Side-chain swaps in a minibinder against a Rathayibacter IclR-type protein

A phenylalanine in a helix near the end of the target chain lay among leucines, an isoleucine and other aromatic residues, in a largely nonpolar site that also included two arginines. The target was an HTH iclR-type domain-containing protein from Rathayibacter, possibly represented by a single domain, and the binder was a helical miniprotein of 66 residues. All structures and binding changes described here were computed, and none was measured in the laboratory.

Target sequence: MRVPKFAAPSQDRDWDDDAEAARQAFAVPARLAVLLMLRDAGEPILRTQIMESTGLNADTVHRTLTFLEGLGIVEANLPRAMWPGRSVMWRVNHDRYQAVLDAFMRRIT

Starting binder sequence: MSEKEEKKEKEVLEELEKAFKKYENSEAAVLYAAGKVQSVYKDGELSDESAKRLLKIILEYLEKNQ

Predicted complex (target, then binder):
């Protein structure tokens, strides 16, 4: 494994922001479950569909989606300002997902 | 501390082996396992060598299941 001596991420070429985002997304079972379910869905889906597919409760799904959105890995189909009164659907940002996955795989191989 | 790190390495390995059995999707198992190792390493609870050994095990699992 090419994991150098741990240092601040800015000092380690193999530990960049994308690899850190991947670590945070993959190392928590709820995050990984929601992420992979959305990736494999192939279309935007509702929070309630995420709940049904993963078995996770509403608070967990909300916090998970918010966290993954903050990493740029998942996206709502509407800007947050437009959420009131509308059905918000979620999808993976596939380019961003691939970038974090590539950085993550580069670090472990 | 070396004995503490060896105990932690064993604990993490047991979690990886459970993940390999639990996840139907070997890709999910690998992503979770590698993420877990990196998390424990980032927290300072694994030596460089322990992290390398654990990641090697994960990569061997990936090779066998592709």
């Amino acid at each position: 494994m090419r994991v150098p001596k741990f240092a601040a991420p800015s000092q380690d070429r193999d530990w960049d922001d994308d690899a850190e985002a991947a670590r945070q997304a993959f190392a928590v079972p709820a995050r990984l479950a929601v992420l992979l379910m959305l990736r494999d869905a192939g279309e935007p889906i509702l929070r309630t569909q995420i709940m049904e597919s993963t078995g996770l409760n509403a608070d967990t799904v909300h916090r998970t989606l918010t966290f993954l959105e903050g990493l740029g890995i998942v996206e709502a189909n509407l800007p947050r300002a437009m959420w009131p009164g509308r059905s918000v659907m979620w999808r993976v940002n596939h380019d961003r997902y691939q970038a974090v996955l590539d950085a993550f795989m580069r670090r472990i191989t | 501390m070396s004995e503490k790190e060896e105990k932690k390495e064993k604990e993490v390995l047991e979690e990886l082996e459970k993940a390999f059995k639990k996840y139907e999707n070997s890709e999910a198992a690998v992503l979770y396992a590698a993420g877990k190792v990196q998390s424990v390493y980032k927290d300072g609870e694994l030596s460089d060598e322990s992290a390398k050994r654990l990641l090697k095990i994960i990569l061997e699992y990936l090779e066998k299941n592709q």

In the starting model, binder helix 2 supplied most of the interface, with L31, A34 and Q38 surrounding that phenylalanine, target F104. From helix 3, binder L55 and L59 rested against target I108. Each mutant was compared with the parent sequence, meaning the best design up to that point.

Taken on its own, Q38->V appeared to favor binding in the prediction. The helix 2 glutamine had lain against target R23, F104, R107 and I108, whereas valine kept R23 and F104 and exchanged the others for W15. A compact nonpolar side chain probably suited these aromatic neighbors better than a polar amide. Binder K42 also gained a salt bridge to target E20, and V38 entered the parent sequence.

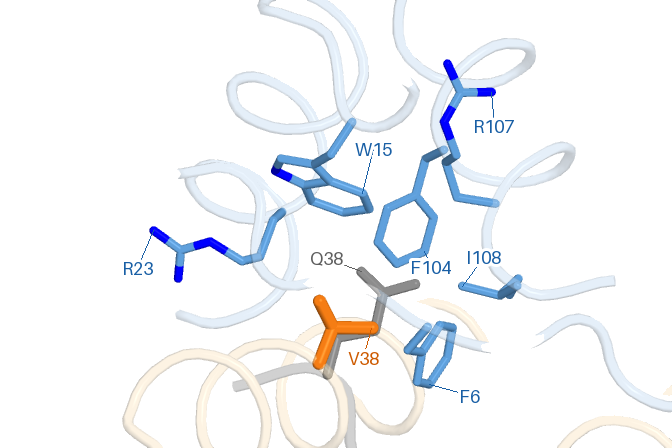
Q38->V, with the old side chain in gray, the new one in orange and target residues, including W15, R23 and F104, in blue. These views use one predicted model apiece and draw its polar contacts as dashes; only those that persist from model to model count as bonds in the text.

The E9->L mutant was predicted to leave the binder less able to bind the target, and was dropped. Neither residue at this helix 1 position made a lasting target contact. Binder K42 newly met target W15, but the contacts did not explain the loss.

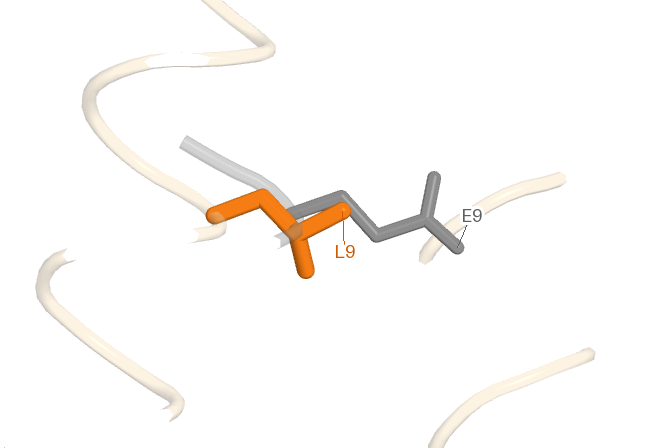
E9->L, with no target residue near enough to be drawn.

The computed reading of Y41->I with K42->F was a large loss in affinity, so neither helix 2 swap was kept. Isoleucine touched target F6 as tyrosine had. Phenylalanine stayed beside target R23 and reached P4 and W15, but gave up the lysine's salt bridge to E20. Losing either the charge or the tyrosine ring may have mattered, and the pair could not distinguish them.

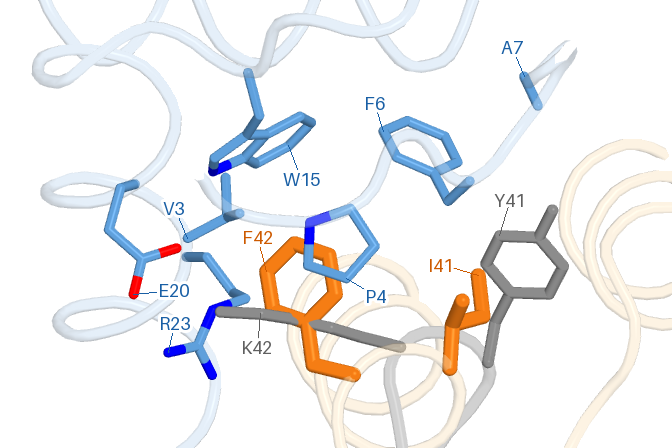
Y41->I and K42->F near target P4, F6, W15, E20 and R23.

The mutant carrying A28->I and V38->I was expected to bind much worse and was set aside. In helix 2, A28 had only grazed target L32 and L36, while I28 settled against L36. Binder I38 added target F6 to the valine's partners. Both swaps added bulk, which suggested crowding, although neither could be blamed individually.

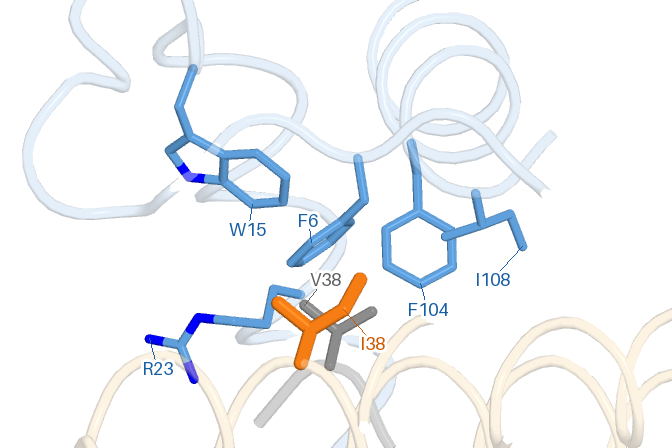
V38->I among target F6, W15, R23, F104 and I108.

With Y32->F and A34->V, the modelled hold of the binder on the target loosened greatly, and the parent sequence stood. Binder Y32 had covered target A27 and P29, and binder A34 had faced target F104. The mutant could not be placed reliably, so the new contacts of these helix 2 positions were unknown.

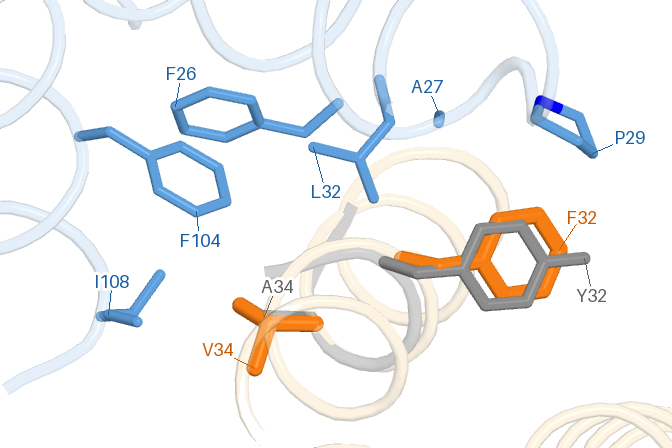
Y32->F and A34->V with target A27, P29, F104 and I108.

By itself, D48->L appeared to disfavor predicted binding and was not retained. The helix 3 aspartate had brushed target K5, whereas leucine found no stable partner. Binder K42 also traded its salt bridge to target E20 for contact with W15. Removing a negative charge near the target lysine may have cost a weak attraction.

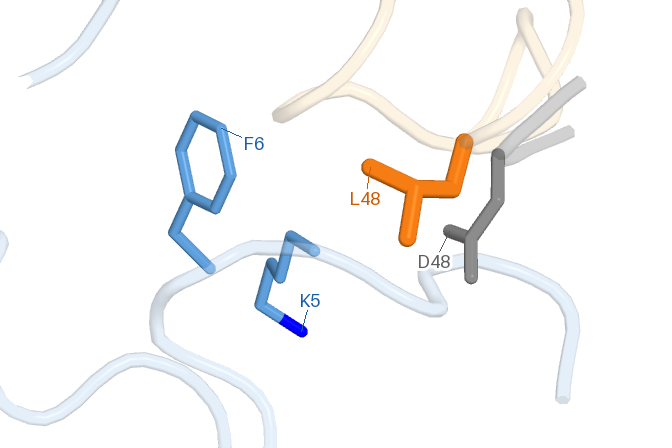
D48->L beside target K5 and F6.

The combination of L31->V and K52->L was predicted to leave the binder far less able to bind, and was discarded. Binder L31 in helix 2 had nestled against target F26 and L32, while K52 in helix 3 had no persistent contact. No trustworthy arrangement of the complex emerged. Valine may have been too short for the leucine's partners, but the swaps were not separated.

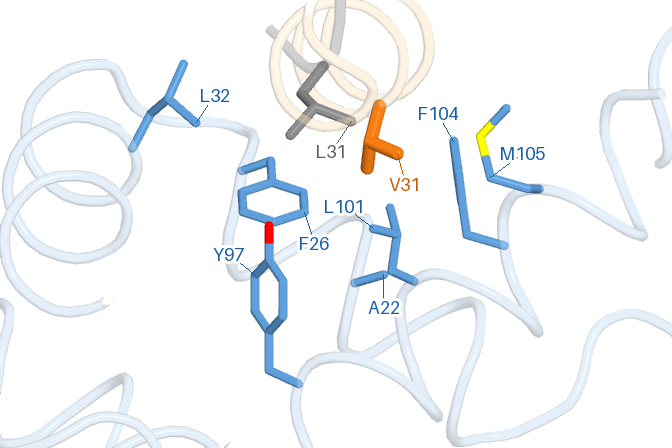
L31->V with target F26, L32, Y97, L101 and F104.

For K36->I, the calculation suggested no real difference in affinity. Isoleucine turned a glancing contact between this helix 2 position and target A27 into a fuller one, and binder Y41 reached target P9. The extra packing brought no evident benefit, and K36 stayed.

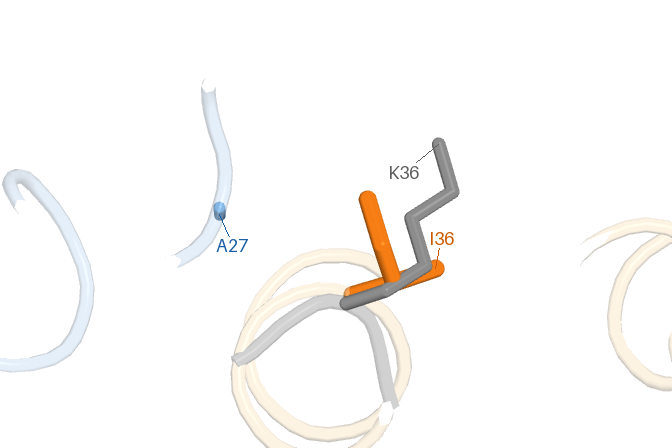
K36->I next to target A27.

The A34->V mutant bound the target far worse in the prediction and was rejected. Where alanine had sat against target F104, valine left the complex without a dependable model. There was probably no room for a branched side chain between helix 2 and the ring. This swap alone could have accounted for the earlier result with Y32->F.

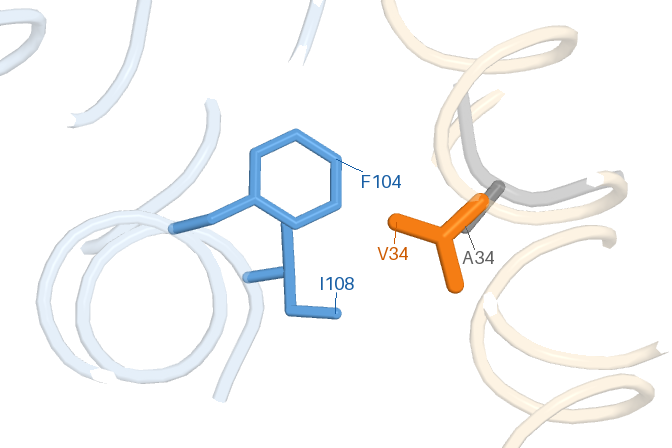
A34->V facing target F104 and I108.

With Y32->F alone, the binder's computed hold loosened, so tyrosine remained. The ring still covered target A27 and P29. Elsewhere, binder Y41 gained a hydrogen bond to the backbone of target A7, and binder K42 lost target E20 and R23. The hydroxyl seemed useful, though no contact of its own showed why.

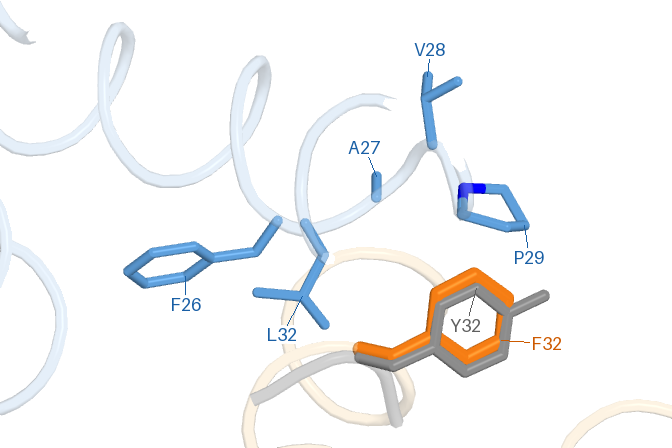
Y32->F near target F26, A27, P29 and L32.

Taken alone, G35->V appeared to disfavor modelled binding strongly and was not adopted. The helix 2 glycine had just skimmed target R23, F26, A27 and F104, and valine pressed on all of them. Binder Y32 gained target L32, while binder K42 lost target E20 and R23. The added side chain plausibly wedged apart surfaces that glycine had allowed to approach.

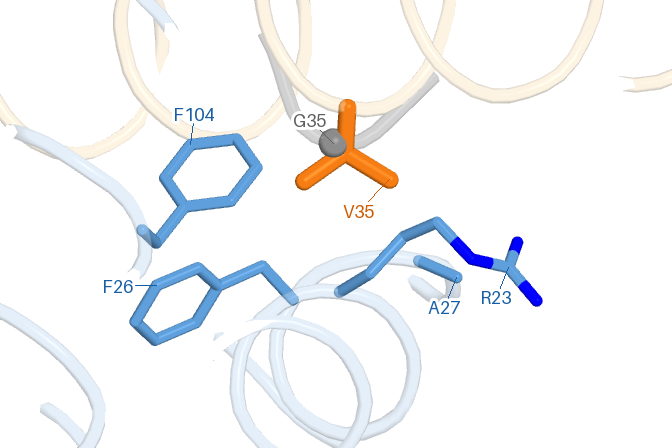
G35->V among target R23, F26, A27 and F104.

The I57->V mutant was expected to leave the binder about as able to bind as before, and I57 was kept. Neither side chain at this helix 3 position engaged the target consistently. New contacts elsewhere, from binder Y41 to target A8 and P9 and from binder L59 to target P4, made no apparent difference.

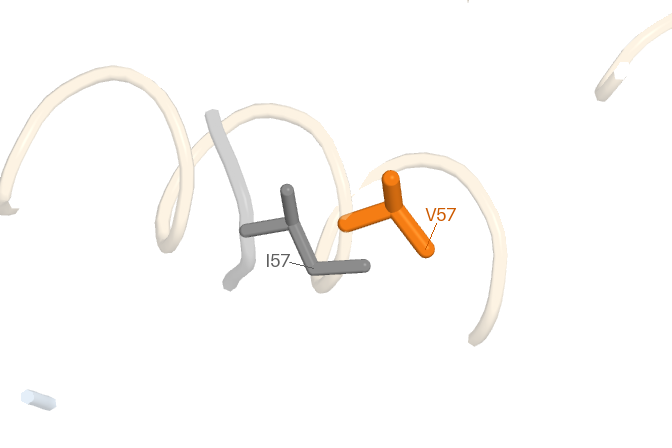
I57->V, with no target residue within drawing distance.

The computed reading of A51->I was a gain in affinity, and the swap joined the parent sequence. The contacts did not account for it. The helix 3 alanine had touched target F6, whereas isoleucine had no regular partner in this model. Binder K42 also lost its salt bridge to target E20, so that bridge alone was an unlikely explanation for earlier outcomes.

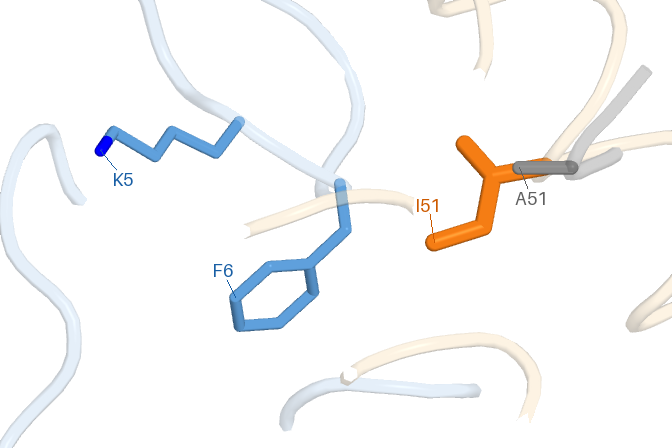
A51->I beside target K5 and F6.

The mutant with Y23->L and L31->V was predicted to bind much worse and went no further. Binder Y23, in a loop, had lightly touched target P29 and L32, and binder L31 had lain against target F26 and L32. The mutant's placement was too uncertain to assign contacts. Both pairs containing L31->V had now fared badly, which implicated that swap without isolating it.

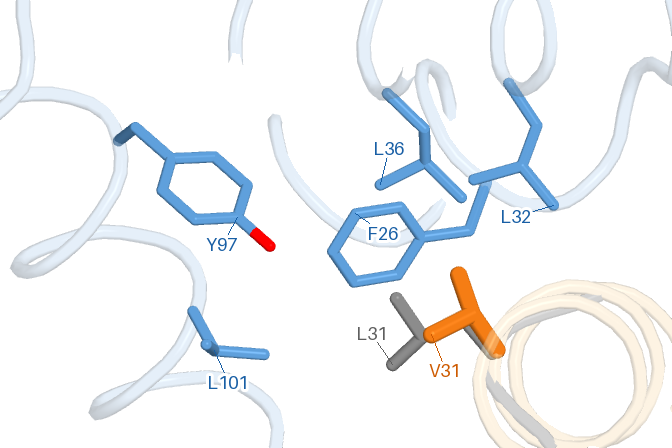
L31->V, overlaid on the pose of the parent sequence, with target F26, L32, L36, Y97 and L101.

With S39->T and L62->R, the predicted hold tightened, and both swaps were carried forward. Threonine in helix 2 preserved the serine's hydrogen bond to target R23. In helix 3, arginine just reached target M105 and T109, where leucine had made no lasting contact, and binder L55 gained target P4 and F6. Threonine may have steadied the hydrogen bond, or arginine may have suited the interface edge, but neither could be credited alone.

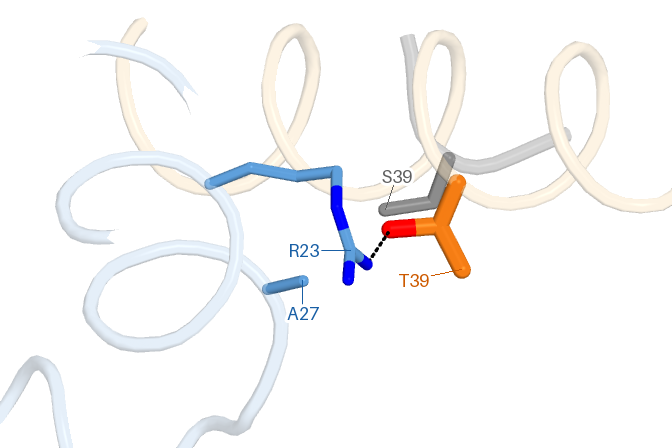
S39->T with target R23 and A27.

On its own, K52->W appeared neutral for computed binding and was left out. The helix 3 lysine had grazed target P4, whereas tryptophan hydrogen-bonded to the P4 backbone and leaned on F6. Binder D48 and E49 gained target K5 and V3, respectively, but binder L55 lost target P4, so the changes may have offset one another.

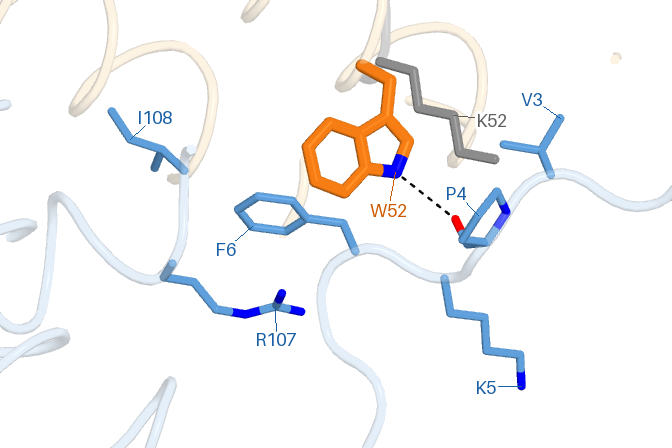
K52->W near target V3, P4, K5 and F6.

The best design overall combined Q38->V, S39->T, A51->I and L62->R. It was predicted to bind far better than the starting design, and its interface was modelled with confidence.

Final binder sequence: MSEKEEKKEKEVLEELEKAFKKYENSEAAVLYAAGKVVTVYKDGELSDESIKRLLKIILEYREKNQ

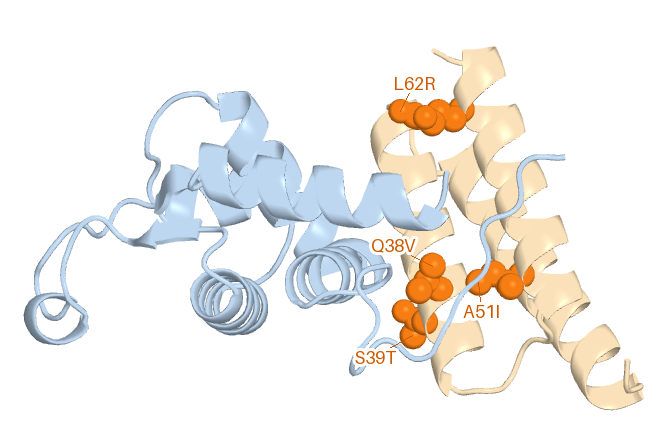
The final complex, with the target in pale blue, the binder in pale orange and side chains that differ from the start as orange spheres.

Overall, the predictions favored a close-fitting helix 2, with small residues, A34 and G35, facing target F104 and a compact nonpolar V38 among target F6, W15, R23 and F104. The preferred binder kept L31 against target F26 and L32, Y32 over target A27 and P29, and Y41 on target F6. Its polar links were a hydrogen bond from T39 to target R23 and salt bridges from E27 to target R39 and from K42 to target E20, although E27 was never varied and the K42 bridge came and went. Helix 3 added aliphatic packing in the final model, with I51 on target F6, L55 on target P4, F6 and I108, and L59 on target T109.

The predictions argued against valine at binder positions 34 and 35, phenylalanine at 32, and leucine in place of E9 or D48. On the weaker evidence of paired swaps, they also disfavored shortening L31, enlarging positions 28 and 38 together, and replacing both Y41 and K42 with nonpolar residues. Additional contact was often neutral or harmful, and the predictions instead favored side chains sized to the space the target seemed to leave.